# A helical minibinder against the hydrolase NudE

The binder covered a patch of NudE, an ADP compounds hydrolase from Gammaproteobacteria, made up of one helix face, the strands beside it and the end of the last helix. This surface mixed hydrophobic side chains with charged groups and exposed backbone. The binder, 73 residues long, met it with its first two helices and the loop between them.

Target sequence: MKKHIPPEILDAKVVAKSRLFQIEALDLRFSNGEERIYERMKPSGRNAVMVVPVTENGDLLLVREYAAGTERYELGFPKGLIDPGETALEAANRELKEEIGFGAHQLFPLKEVVLAPSYFSSKMTLLLAQDLYPEKLEGDEPEPLELVRWPVAQAEELLSHVDFGEARSITALLLALRELSGR

Starting binder: SLSPREEKIYLRALEILINFFQERGLYNREKYRKAVKAAMEIAETGGDVEAIAEKHGVTGLEPETIEKIRELQ

Structure prediction before any mutation:
Amino acid sequence: MKKHIPPEILDAKVVAKSRLFQIEALDLRFSNGEERIYERMKPSGRNAVMVVPVTENGDLLLVREYAAGTERYELGFPKGLIDPGETALEAANRELKEEIGFGAHQLFPLKEVVLAPSYFSSKMTLLLAQDLYPEKLEGDEPEPLELVRWPVAQAEELLSHVDFGEARSITALLLALRELSGR
Amino acid sequence: SLSPREEKIYLRALEILINFFQERGLYNREKYRKAVKAAMEIAETGGDVEAIAEKHGVTGLEPETIEKIRELQ
């Protein structure tokens, strides 16, 4: 088996900064002596959760939320950052209560994923949530999120829906469906 | 329904149990379901962690894992 030796970081410097974004340039020396400058989003140290909620009646619960990057109301699953001192399961249940007005007694980790590892270090834990119970927490969104119910039995139509294009939501759906089927 | 304190204990105990099984390649749906029941009773009653885990069929826990859960109480 071939073992990889990561490059040495000789220097790291913020080269561009706005309110929300910091671009870091890394001077790297690879194990063969080659030196390169790479760029990445400066690690924030915060990870995230995304939750696939399924009701007793076999409905997925989704939200529509405005995304500035696409300038569209994207259809997707509840998600958010993990707060300091919070675990992934705690964050998942809090986000559910804030965004859809339910907590869950069963929170099953599906997978920890990365979005764009070449330049973005944040990780997201995808979870399946079942045994939902009403409990609403106040959220901080500028407008109420639209709640969308979608039958699990019609998941193929969801996968084809033009509004359902976010890669992490698609991955979460597919993993949740696999788990629900027992495969 | 769980109080806020009980919910915190439940979710943290459940995560400890899930991580224990995943790290050892022992995790499956049946162990998950048993872990949920054990974590819920631990949170609701504050009882003996090892005894409650065994009651629900959560076996093979290392003393270190049991102690981590006890510390939540």

Every structure was computed, and every outcome came from comparing predicted interfaces rather than from measurement. Each design edited the binder and was compared with the working design, the best so far.

## 1. R12E+R29L

Put simply, R12E+R29L was predicted to make the binder stick much less tightly. The binder's Arg12, in helix 1, had formed a salt bridge with target Glu90, and its Arg29, in helix 2, another with target Glu179. The variant could not be placed reliably. Losing both charge pairs, and setting an acid near Glu90, plausibly explained this. The edits were dropped.

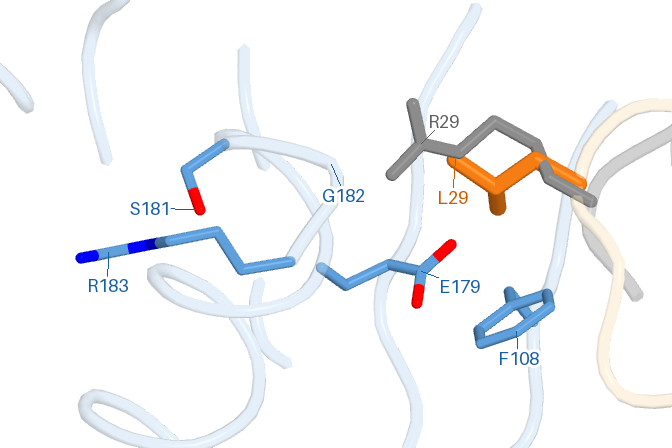
R29L laid onto the earlier pose near target Phe108, Glu179 and Gly182, with the old side chain gray, the new one orange and target residues blue. Each close-up shows one of several predicted models, with close polar atoms joined by dashes; a bond that most other predictions lack is treated as absent in the text.

## 2. Y10D+E15A

Following Y10D+E15A, the binder was expected to bind far more weakly, and it was set aside. In helix 1, its Tyr10 had rested on target His105, while its Glu15 had hydrogen-bonded to target Thr87 and the Leu89 backbone. No dependable pose emerged. Aspartate lacks a ring and alanine has no polar side chain, so either edit could have been responsible.

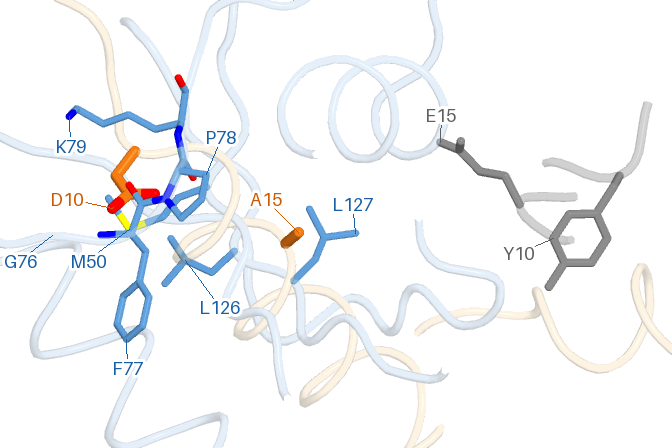
Y10D+E15A laid onto the earlier pose, with target Met50, Phe77, Lys79 and Leu126.

## 3. K8R+R29L

Per the model, K8R+R29L probably impaired recognition severely, leaving the binder's position uncertain. Its Lys8, in helix 1, had only grazed target Glu90, and arginine preserved that charge. Suspicion therefore fell on losing the binder's Arg29, though R29L was not tested alone. Neither edit was kept.

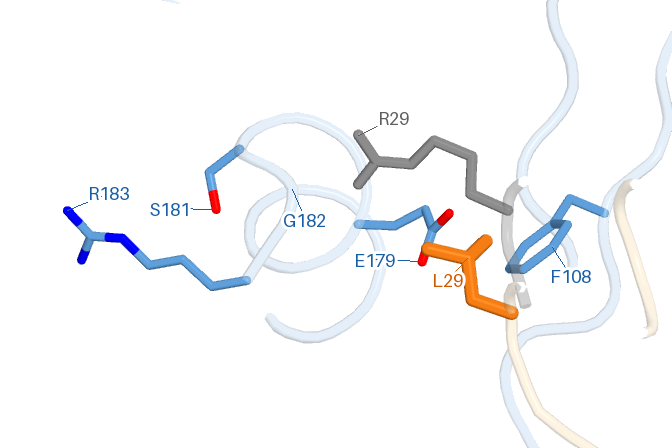
R29L near target Phe108, Glu179 and Gly182.

## 4. L14G+R29Y

When L14G+R29Y was introduced, predicted binding declined. The binder's Leu14, in helix 1, had packed against target Leu89, which glycine hardly reached. Its new Tyr29 lay against target Pro109, Leu110 and Lys111, hydrogen-bonding to the backbone of the last two, while its Arg33 touched target Phe108 and took over the Glu179 salt bridge. These gains apparently did not offset the losses, and glycine may also have loosened the helix. The starting binder remained the working design.

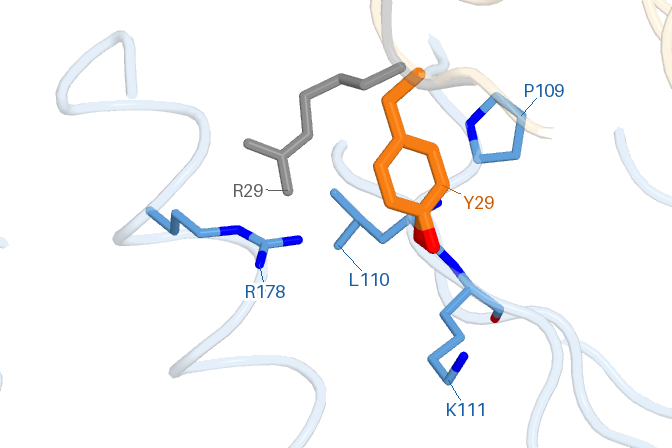
R29Y near target Pro109, Leu110 and Lys111, with the old binder laid onto the new pose.

## 5. L11Q+E15M

Of the working design and the L11Q+E15M variant, the working design was by far the better predicted binder, and it stayed. Its Leu11 lay against target Leu89 and Glu90, one helical turn from its hydrogen-bonding Glu15. The variant, which found no convincing pose, made the hydrophobic position polar and the polar one hydrophobic, probably mismatching at least one.

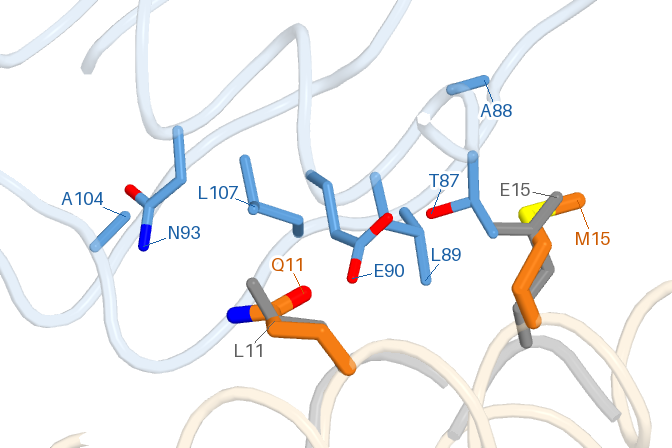
L11Q+E15M near target Thr87, Leu89, Glu90 and Asn93.

## 6. E7Q+Y27K

E7Q+Y27K was predicted to loosen the binder's hold sharply, and was discarded. The binder's Glu7, early in helix 1, had paired with target Lys97 and hydrogen-bonded to target Asn93 and Tyr133. Its loop residue Tyr27 had covered target Phe108. With no trustworthy pose, the likely causes were the lost salt bridge, a charge beside an aromatic ring, or both.

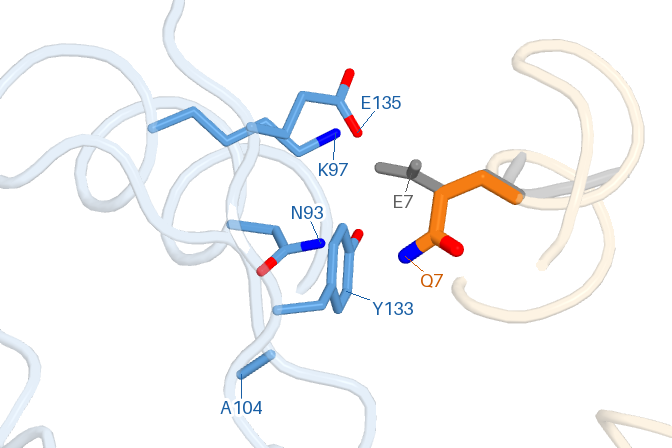
E7Q laid onto the earlier pose near target Asn93, Lys97, Tyr133 and Glu135.

## 7. Y27L+Y32N

Following Y27L+Y32N, the binder was expected to bind much more tightly. Its Leu27 touched target Pro109 as well as Phe108. In helix 2, its Asn32 kept tyrosine's hydrogen bond to the target Leu107 backbone and the Phe108 contact, but no longer packed against Leu107.

The neighbours changed too. The binder's Val36 reached target Gln106, and its Arg29 gave up the Glu179 salt bridge and Gly182 contact, now lying against target Phe108 and hydrogen-bonding to target Gln130. Two smaller side chains may have let the binder settle closer to the strand, although neither edit could be credited alone. This became the working design.

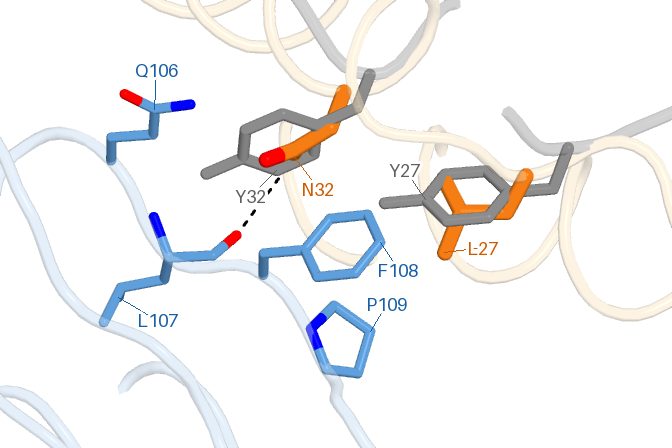
Y27L+Y32N near target Gln106, Leu107, Phe108 and Pro109.

## 8. L14I+M40E

The model suggested that L14I+M40E badly impaired recognition, and it offered no reliable pose. The binder's Leu14 had touched target Leu89, and its Met40, in helix 2, target His105. Isoleucine branches closer to the backbone and may have fitted poorly, while glutamate put a charge in a packing position. Both edits were abandoned.

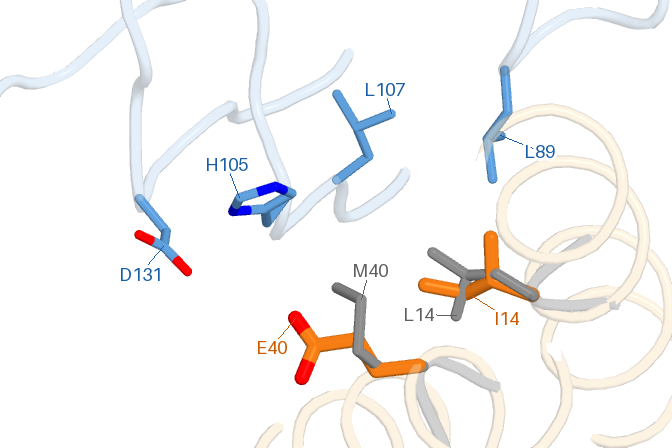
L14I+M40E laid onto the earlier pose near target Leu89, His105 and Leu107.

## 9. E7D+L14K

When E7D+L14K was introduced, predicted binding fell steeply and the pose became uncertain. Aspartate kept the charge of the binder's Glu7 but may have been too short to reach target Lys97. Lysine brought a charge to the contact with target Leu89, where the binder had used leucine. The working design stood.

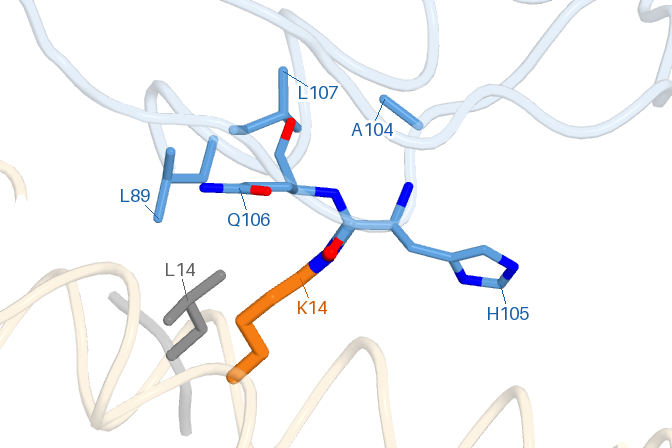
L14K near target Leu89, His105 and Leu107.

## 10. E7W+V36N

Between the working design and E7W+V36N, the prediction strongly favored keeping the working design. Tryptophan could not replace the salt bridge from binder Glu7 to target Lys97, and asparagine, a poor helix former, displaced the binder valine that touched target Gln106. Either might explain why the variant could not be positioned with confidence.

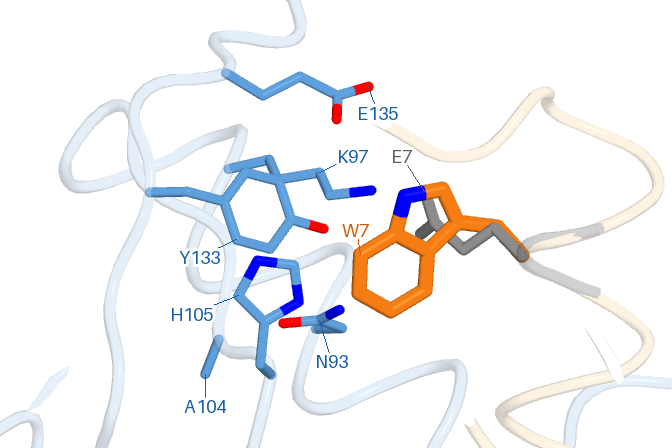
E7W near target Asn93, Lys97, Tyr133 and Glu135.

## 11. N28Q+N32R

In short, N28Q+N32R was predicted to make the binder stick far less tightly, so it was not retained. The binder's loop residue Asn28 had only brushed target Phe108, whereas its Asn32 had hydrogen-bonded to the target Leu107 backbone. No clear pose remained. Long, charged arginine may have suited that spot worse than neutral asparagine or tyrosine, though the loop edit could also have mattered.

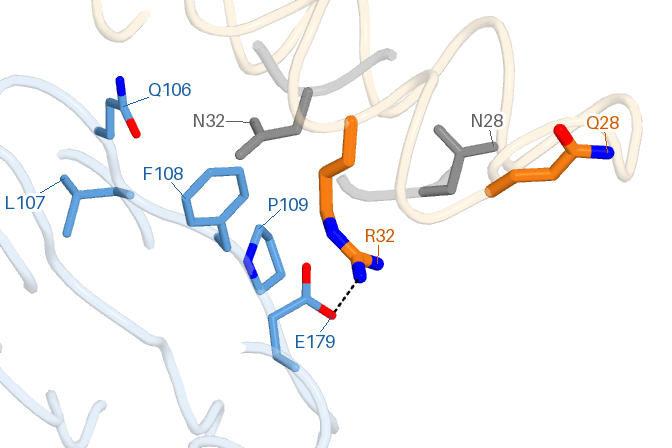
N28Q+N32R near target Leu107, Phe108 and Pro109.

## 12. E7L+Y10W

After E7L+Y10W, the binder was expected to bind much more weakly, with no settled pose. Leucine removed the binder's charge opposite target Lys97. Tryptophan kept a ring for target His105, but a bulkier one than the binder's Tyr10, and its own effect could not be separated out. The pair was dropped.

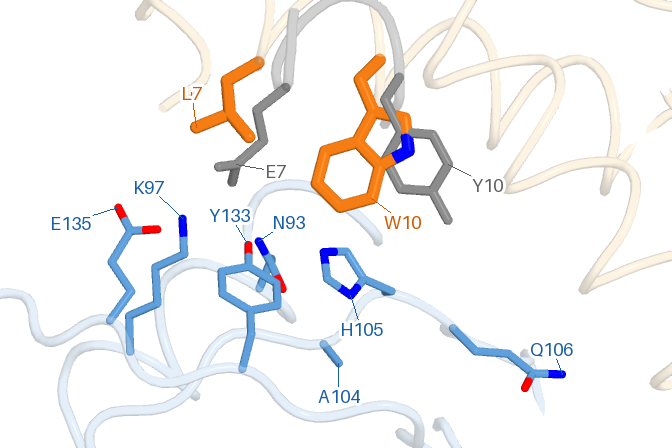
E7L+Y10W near target Lys97, His105 and Tyr133.

## 13. E7Q+R29F

According to the model, E7Q+R29F probably damaged recognition heavily, and the complex was poorly defined. Glutamine again neutralized the binder's partner for target Lys97. Phenylalanine might have packed against target Phe108, but could not reproduce the hydrogen bonds from binder Arg29 to target Gln130 and the Glu179 backbone. The working design was unchanged.

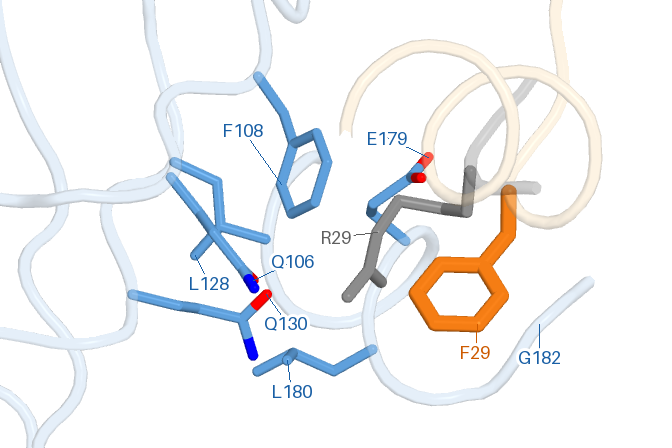
R29F near target Phe108, Gln130 and Glu179.

## 14. Y10F+Q22R

When Y10F+Q22R was introduced, predicted binding improved. The binder's Phe10 still rested on target His105 but lacked tyrosine's hydrogen bond to that residue's backbone, suggesting that the ring mattered more than the hydroxyl. Its Arg22, late in helix 1, only skimmed target Pro109, as glutamine had. The contacts did not explain the gain or show which edit supplied it. Both were carried into the working design.

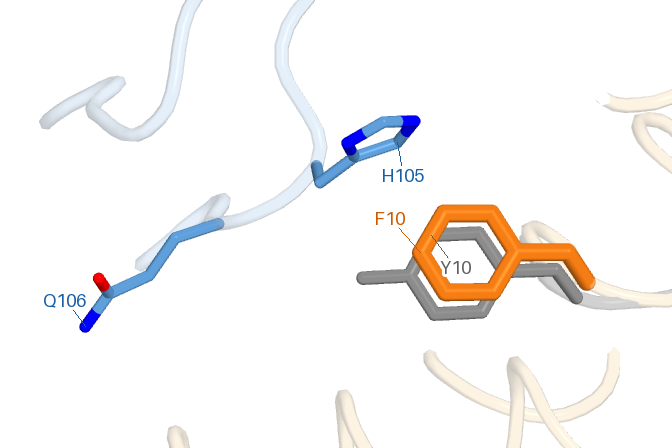
Y10F beside target His105 and Gln106.

## 15. N28Q+R29A

Of the working design and N28Q+R29A, the working design was predicted to bind far better, and was kept. The binder's Asn28 had scarcely met target Phe108, but alanine removed the long side chain with which its Arg29 reached target Phe108, Gln130 and Glu179. That seemed the likelier reason no credible pose appeared, though N28Q was never tested alone.

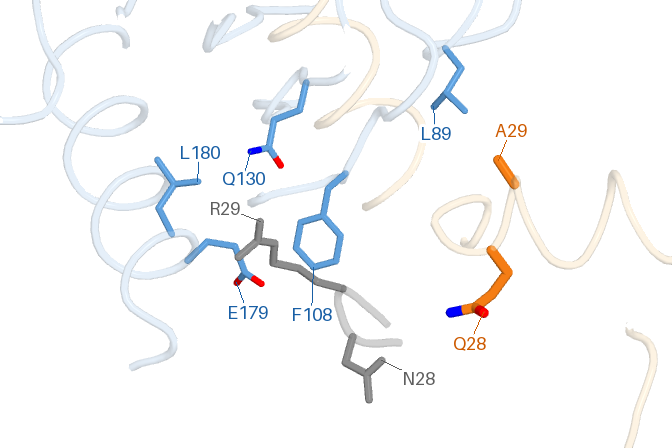
N28Q+R29A laid onto the earlier pose near target Phe108, Gln130 and Glu179.

## What the target wants from a binder

The best design overall was design 14, carrying Y10F+Q22R+Y27L+Y32N. It had a confidently modelled interface and was predicted to bind far better than the start.

Final binder: SLSPREEKIFLRALEILINFFRERGLLNREKNRKAVKAAMEIAETGGDVEAIAEKHGVTGLEPETIEKIRELQ

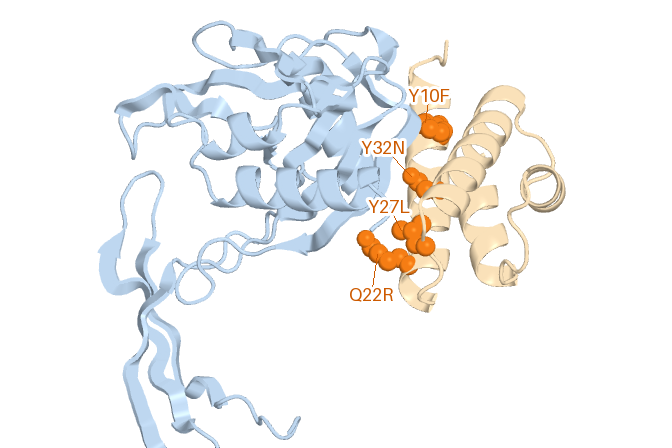
The whole final complex, with the target pale blue, the binder pale orange and side chains that differ from the start as orange spheres.

Along binder helix 1, the predictions favored Glu7 opposite target Lys97, Arg12 opposite target Glu90, and Glu15 hydrogen-bonding to target Thr87 and the Leu89 backbone. Hydrophobic binder residues lay among them: Phe10 on target His105, Leu11 on Glu90 and Asn93, Leu14 on Leu89, and Ile18 on Pro109.

Around target Phe108, they favored the binder's compact Leu27 and Asn32, the latter bonding to the target Leu107 backbone, with binder Arg29 supplying both packing and hydrogen bonds. The binder's Val36 and Met40 completed the cover over target Gln106 and His105.

The predictions argued against replacing binder Glu7, Leu14 or Arg29, since every design that did so fared worse, and against putting charges at binder packing positions 10, 14, 27 and 40. Because edits always came in pairs, these preferences remain inferences about individual positions.